Engineer: The target is the flagellar FliJ protein from a hydrothermal vent metagenome: MKKFNFKLEPLLEYRQRLEDILRKDLAEAGRLLDVEEGKLKSLKVTHRDSITEVERLKGEDNNTEELKLYYNYLVGLKGYMEEQSLMVARSREVYEGQRQKLVESARERRSVELVKERAQRLHETEENREDQKITDDIGSSRFIRGAIIEKS

The starting minibinder is: MSSDEYDELAEEIAEALKDGDPVTIAQIIHEALKALHRSSSSDDSPTREGRRELMKLINKLVKKFRRR

Computed backbone of the complex, before any changes:
Amino acid sequence: MKKFNFKLEPLLEYRQRLEDILRKDLAEAGRLLDVEEGKLKSLKVTHRDSITEVERLKGEDNNTEELKLYYNYLVGLKGYMEEQSLMVARSREVYEGQRQKLVESARERRSVELVKERAQRLHETEENREDQKITDDIGSSRFIRGAIIEKS
Amino acid sequence: MSSDEYDELAEEIAEALKDGDPVTIAQIIHEALKALHRSSSSDDSPTREGRRELMKLINKLVKKFRRR
């Protein structure tokens, strides 16, 4: 039985290792995106709660200095929320870029796998032809001998 | 507003004035403004004094917050 030897096995191993690295890179980009999204969520919650407090203060009709302080704070908070929204968008772009690299890497690895699968089928087909040829030679020899003995 | 609550807020504000990140600063300002509002319903002299000091501290932190 001849051993199957795939000439591109080192390329397949390289593609598999690259894919594993890219999976780790994608997971890290996902964790970083989650961190930035969490920061934005915290700022949004704080902003909504602050708006509620401003509305309460306005209804009480006695807090001009507090309202000025709240509005000054809200201007700053809105600016930081805008900056954090940009950070989330940048982190998402990095994540999507890594995801696309992984998809392409998986496609490239699969292409080499298909070459290997075809080479394996050809190797198996050639072995079957050799085995059938040996069996046919044995059967023909026995048949010829049997026919000669009976006629004699 | 209790003396313990004021002391805790003042310490948080002082730390944020030194080296606070924007999310932490926003949370501290919001909590301090809520505490300031809760204290506005009291007429006793120590509460009024604490309220004025808290307003000064919050104003310092808001000014730092906006300069970023």

Analyst: All structures and binding outcomes here are computed predictions, not measurements.

Engineer: The first step changes the binder: I to L at position 29, L to I at 36 and M to I at 55. The old residues touch target Y73, E66 and E65, respectively. What happens?

Analyst: Predicted binding is essentially unchanged, so the starting design remains the template, the best so far on which each step builds. Binder L29 keeps target Y73, I36 only grazes the target, and I55 shifts to target L69. These similar hydrophobic side chains seem tolerated together.

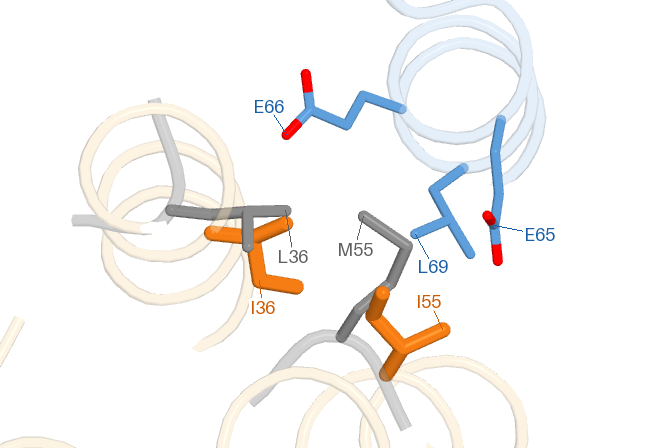
Binder M to I at 55 and L to I at 36, with old side chains gray, new ones orange, and target E65, E66 and L69 blue. The close-ups each come from a single predicted structure, whose polar contacts are dashed; the text counts only contacts that most of the models share.

Engineer: What about Q to K at position 27 and I to A at 58? The glutamine brushes target S42 and T46, and the isoleucine rests against L69.

Analyst: The variant ranks worse. Lysine still only skims the same residues, while alanine hardly reaches target L69. Lost hydrophobic packing is the likelier cause, though neither mutation is isolated.

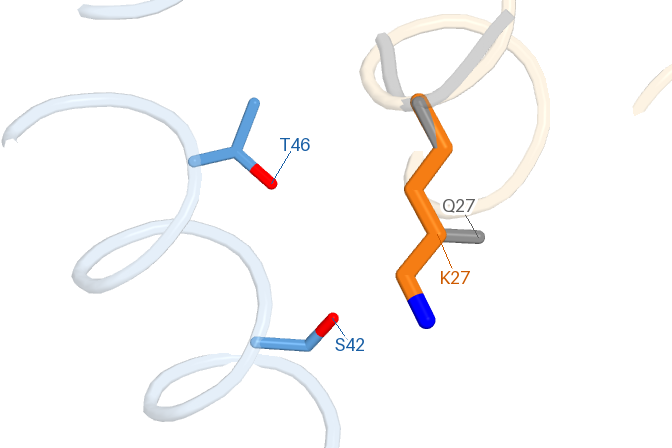
Binder Q to K at 27, with target S42 and T46.

Engineer: Next come P to V at position 22, I to H at 58 and F to M at 65. Proline touches target Y80, isoleucine L69, and phenylalanine Y73, G76, L77 and Y80.

Analyst: Predicted binding is greatly reduced, with no reliable placement of the binder. Polar histidine may suit target L69 poorly, but there are no contacts to confirm that.

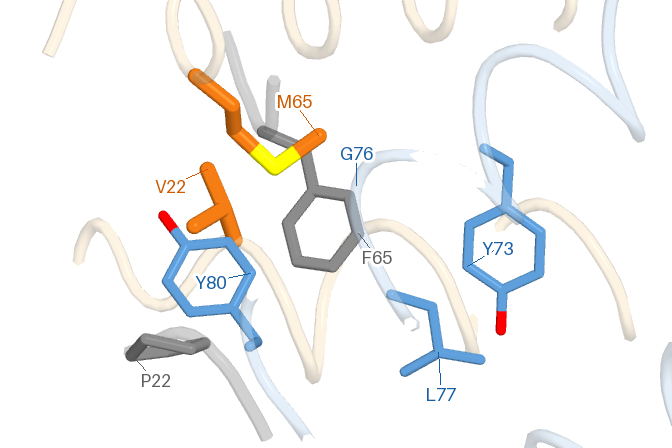
Binder F to M at 65 and P to V at 22, overlaid on the template's pose, with target Y73, G76, L77 and Y80.

Engineer: And L to S at position 33 with V to T at 62? The leucine, on helix 2, meets target L69, Y70 and Y73; the valine, on helix 3, meets L69, N72 and Y73.

Analyst: This is far inferior by the score, and its docking is uncertain. Both mutations bring hydroxyls to a largely hydrophobic patch, where they probably shed water without finding hydrogen-bond partners.

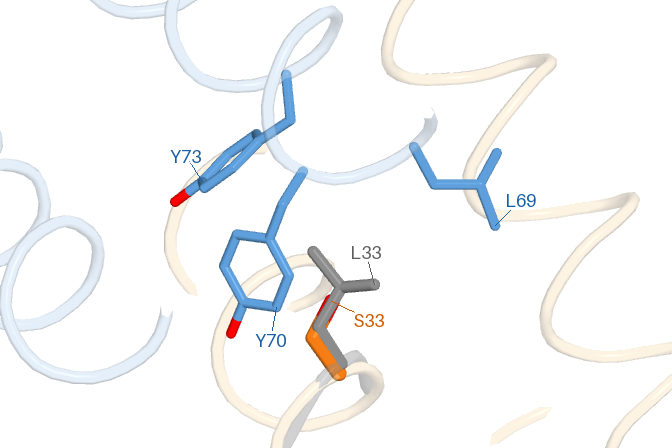
Binder L to S at 33, with target L69, Y70 and Y73.

Engineer: Suppose it is L to T at position 33, facing that same patch, plus R to I at 68, which touches target Y80.

Analyst: The modelled interface deteriorates sharply, leaving no trustworthy arrangement. Threonine is shorter and more polar than leucine and may fill the patch badly, although the terminal mutation could contribute.

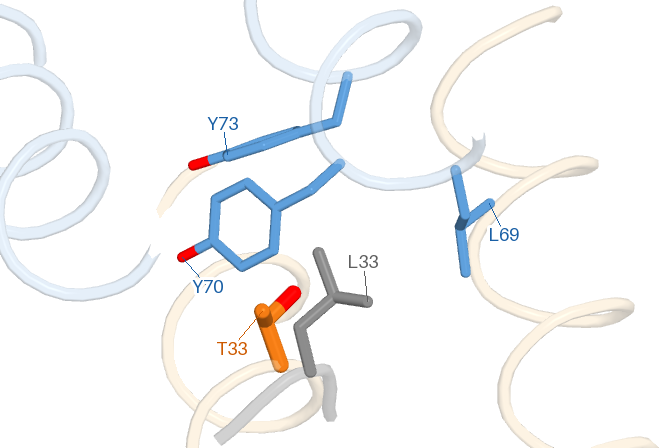
Binder L to T at 33, with target L69, Y70 and Y73.

Engineer: How do V to P at position 23 and H to F at 30 fare? Valine contacts target K39 and L43. Histidine lies against T46, D49 and S50, hydrogen-bonding to the serine.

Analyst: Predicted binding is improved, and both mutations enter the template. Proline keeps valine's partners. Phenylalanine gives up the hydrogen bond but extends its packing to target E53, Y70 and Y73. Binder Q27 and H37 gain hydrogen bonds to target T46 and E66, respectively. The larger, nonpolar ring plausibly helps by reaching the tyrosines, though proline may share the credit.

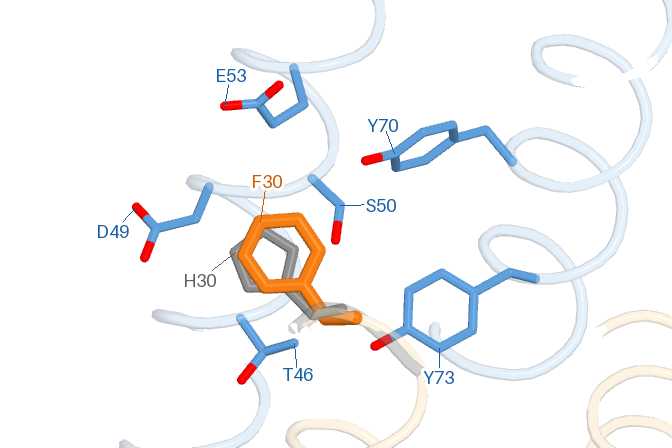
Binder H to F at 30, with target T46, D49, S50, E53, Y70 and Y73.

Engineer: Now F to I at position 30 replaces that ring, and I to E at 58 changes the residue beside target L69.

Analyst: The pair ranks far worse, with no dependable binding geometry. Isoleucine probably cannot span the ring's footprint, and glutamate puts a charge beside a hydrophobic side chain.

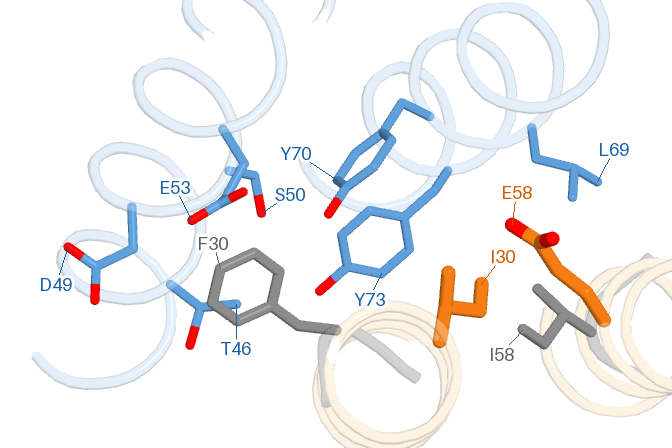
Binder F to I at 30 and I to E at 58, overlaid on the template's pose, with target T46, D49, S50, E53, L69, Y70 and Y73.

Engineer: What of K to R at position 34, M to D at 55 and I to E at 58? They touch target E53, E65 and L69, respectively.

Analyst: Predicted binding is much reduced, and the binder's position is unresolved. Aspartate may repel target E65, while glutamate again seems a poor partner for L69.

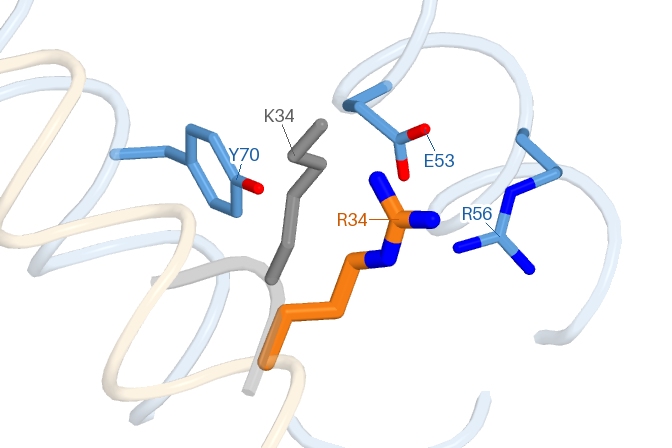
Binder K to R at 34, overlaid on the template's pose, with target E53, R56 and Y70.

Engineer: This step has L to V at position 33 and F to I at 65. Leucine contacts target L69, Y70 and Y73; phenylalanine covers Y73, G76, L77 and Y80.

Analyst: It is far inferior by the score. Valine retains only target Y70. Isoleucine keeps the ring's packing partners, but the backbone hydrogen bond with Y80 goes. Binder F30 also loses target T46 and Y70. Valine may be too short, suggesting that hydrophobicity alone is insufficient at position 33.

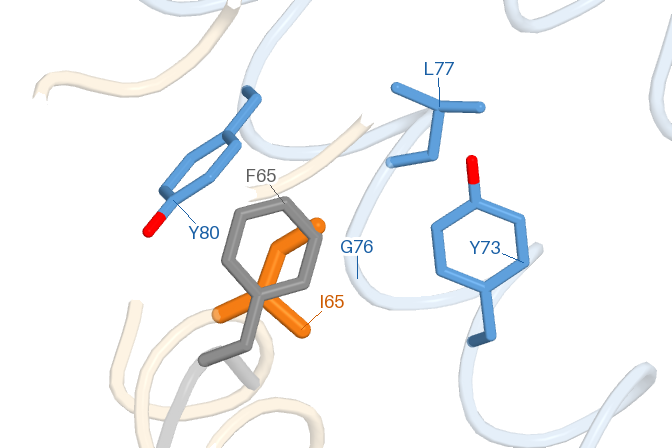
Binder F to I at 65, with target Y73, G76, L77 and Y80.

Engineer: Consider L to H at position 36, S to R at 40 and R to Y at 68. Leucine rests on target E66, serine grazes it, and arginine brushes Y80.

Analyst: The design ranks worse. Histidine hydrogen-bonds to target E66, and the new arginine forms salt bridges with E60 and E66, but tyrosine finds no lasting contact. Binder H37 and R51 lose their bonds to target E66, so the newcomers may merely displace existing partners.

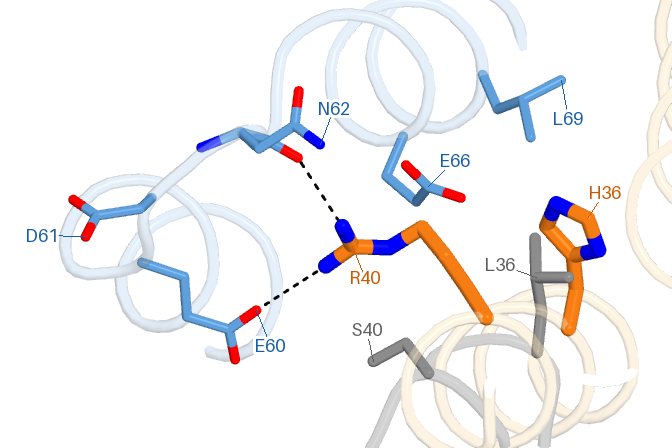
Binder S to R at 40 and L to H at 36, with target E60, D61, N62, E66 and L69.

Engineer: Then P to V at position 22, P to E at 23 and L to Q at 33? The first touches target Y80, the second K39 and L43, the third L69, Y70 and Y73.

Analyst: The modelled interface deteriorates severely, and no convincing complex emerges. A polar amide in the hydrophobic patch is a plausible cause, as is losing both rigid prolines near the start of helix 2.

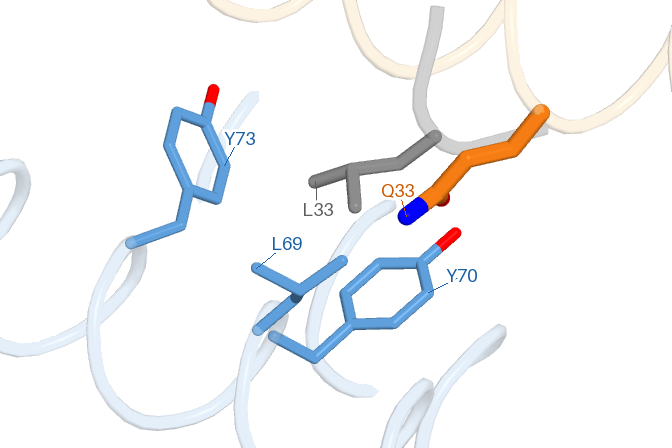
Binder L to Q at 33, overlaid on the template's pose, with target L69, Y70 and Y73.

Engineer: What follows from I to V at position 29 and F to R at 30? Both touch target Y73, and the ring also covers T46, D49, S50, E53 and Y70.

Analyst: Predicted binding is strongly reduced, without a credible docking. Despite the nearby target acids, flexible, charged arginine probably cannot replace the aromatic packing.

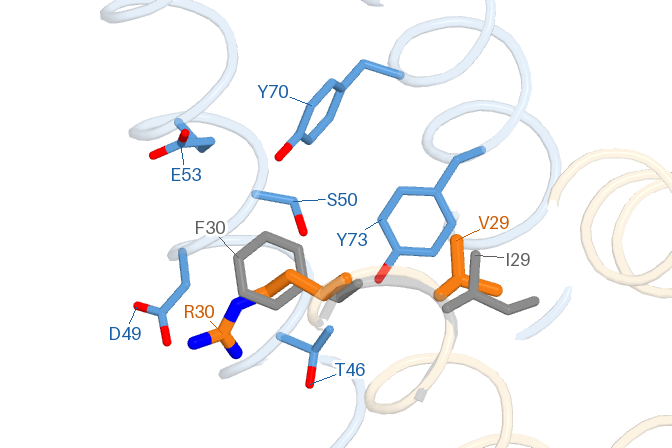
Binder F to R at 30 and I to V at 29, with target T46, D49, S50, E53, Y70 and Y73.

Engineer: Take Q to Y at position 27, L to N at 36 and N to W at 59. Glutamine hydrogen-bonds to target T46, leucine touches E66, and asparagine touches L69.

Analyst: That is inferior by the score. Tryptophan spreads across target E65, K68, L69 and N72, hydrogen-bonding to E65. However, the other two new residues make only glancing contact, the T46 bond goes, and binder R51 loses its salt bridge to target E66. These losses may outweigh the added surface.

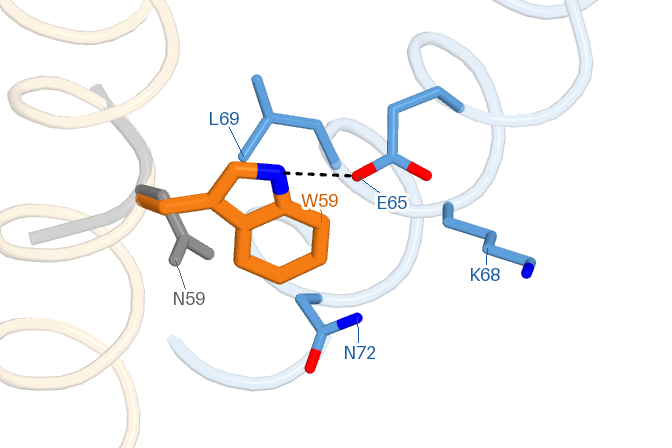
Binder N to W at 59, with target E65, K68, L69 and N72.

Engineer: And P to F at position 22, L to A at 33 and L to I at 36? Their target partners are Y80, the patch around Y70, and E66.

Analyst: This ranks far worse, and the binder cannot be placed reliably. Alanine's lone methyl probably leaves a gap where leucine sits, though the other mutations may matter too.

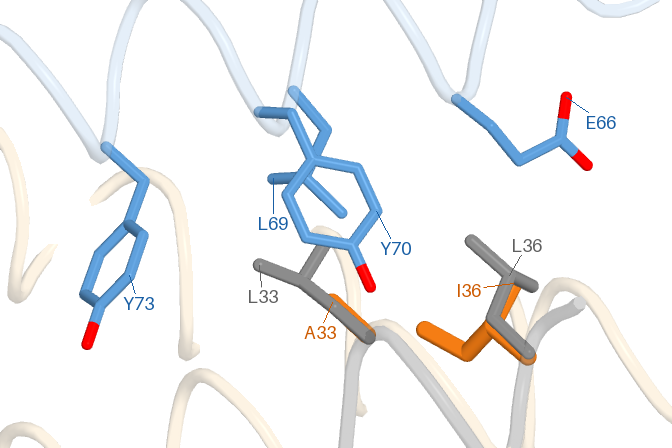
Binder L to A at 33 and L to I at 36, with target E66, L69, Y70 and Y73.

Engineer: How about L to F at position 33 with I to V at 58? Leucine meets target L69, Y70 and Y73, and isoleucine meets L69.

Analyst: Predicted binding is reduced. Phenylalanine keeps leucine's partners, but valine has no stable target contact, and binder F30 loses target Y73. The added ring may crowd its neighbour, or the shorter valine may weaken packing.

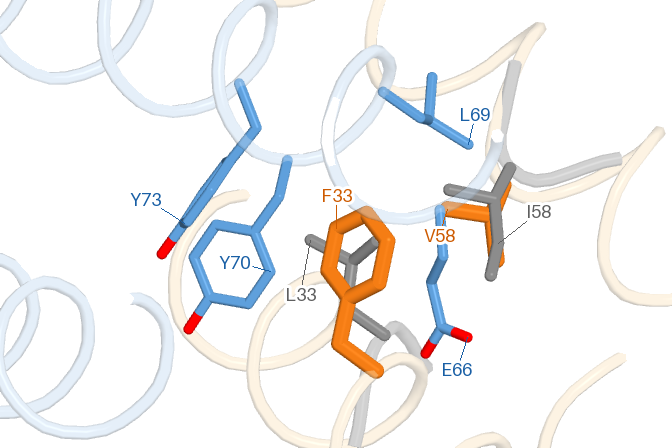
Binder L to F at 33 and I to V at 58, with target E66, L69, Y70 and Y73.

Engineer: Next are P to W at position 23, beside target K39 and L43, and L to R at 36, against target E66.

Analyst: The modelled interface deteriorates greatly, with no settled binding mode. Tryptophan may be too bulky for proline's place, but no contacts establish the cause.

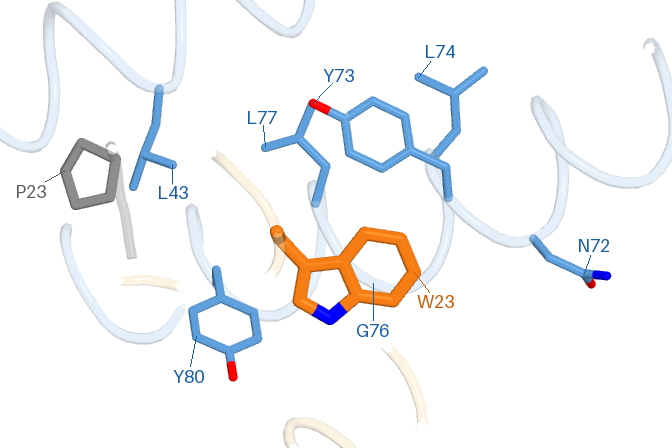
Binder P to W at 23, overlaid on the template's pose, with target L43, N72, Y73, L74, G76, L77 and Y80.

Engineer: What about S to R at position 40 with F to M at 65? Serine grazes target E66; phenylalanine covers Y73, G76, L77 and Y80.

Analyst: The pair is superior by the score and joins the template. Arginine forms salt bridges with target E60 and E66 and hydrogen-bonds to the backbone of D61 and N62. Flexible methionine keeps the ring's packing partners, without the backbone bond to Y80. Matching the acidic loop's charge probably helps. Both mutations appear earlier in lower-ranking variants, so their companions seem to matter.

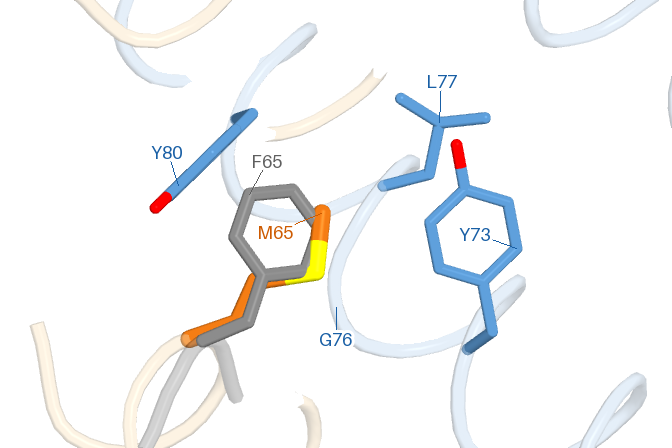
Binder F to M at 65, with target Y73, G76, L77 and Y80.

Engineer: And P to M at position 22, which touches target Y80, with N to A at 59, which touches L69?

Analyst: Predicted binding is about unchanged, so the template stays. Methionine reaches target Y80, E83 and Q84, while alanine scarcely meets L69. The gain and loss may cancel, or both may be minor.

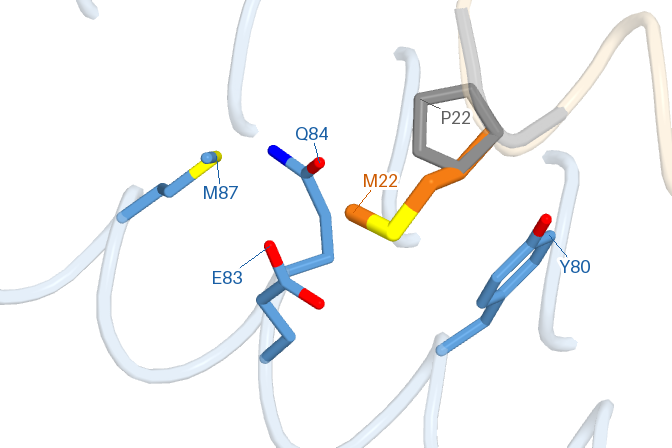
Binder P to M at 22, with target Y80, E83, Q84 and M87.

Engineer: Now D to E at position 21, I to V at 29 and M to L at 55. Aspartate hardly reaches target K39, isoleucine contacts Y73, and methionine contacts E65 and L69.

Analyst: The modelled interface improves, making this the template. Glutamate forms a salt bridge with target K39, valine keeps Y73, and leucine keeps L69. Binder H37 regains its hydrogen bond to target E66, while binder R51 loses its salt bridge there. Glutamate's extra reach is a plausible reason, though it is not isolated.

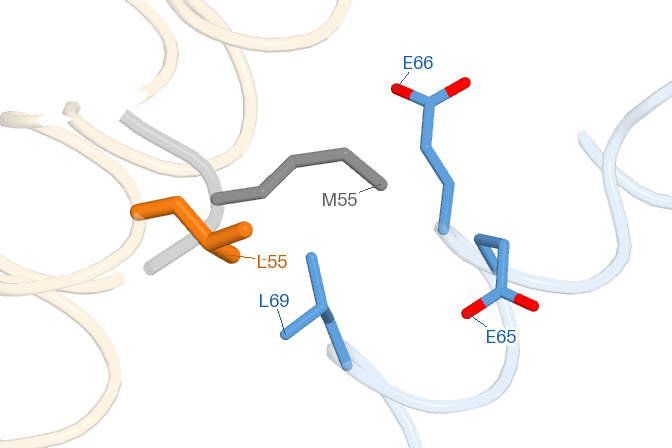
Binder M to L at 55, with target E65, E66 and L69.

Engineer: Which design is best overall?

Analyst: That one, which ranks far better than the start and has a confidently predicted interface. It carries E21, P23, V29, F30, R40, L55 and M65: MSSDEYDELAEEIAEALKDGEPPTIAQIVFEALKALHRSRSSDDSPTREGRRELLKLINKLVKKMRRR

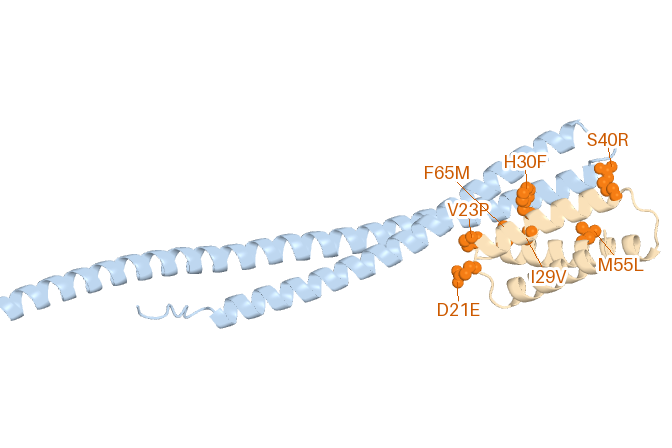
The final complex, with the target pale blue, the binder pale orange, and side chains that differ from the start as orange spheres.

Engineer: What does this target want from a binder?

Analyst: The predictions favor hydrophobic packing over target L69, Y70 and Y73: leucine at binder position 33, phenylalanine at 30, and aliphatic residues at 29, 55 and 62. Methionine or phenylalanine at 65 extends that cover toward target Y80.

Around this core they favor complementary polar groups: glutamate at 21 for target K39, glutamine at 27 for target T46, and histidine at 37 with arginine at 40 for target E60 and E66.

Because the mutations come in groups, what to avoid is inferred. The predictions disfavor shrinking, enlarging or adding polarity to binder L33, replacing F30 or I58, putting great bulk at 23, and buying new contacts at the cost of established packing.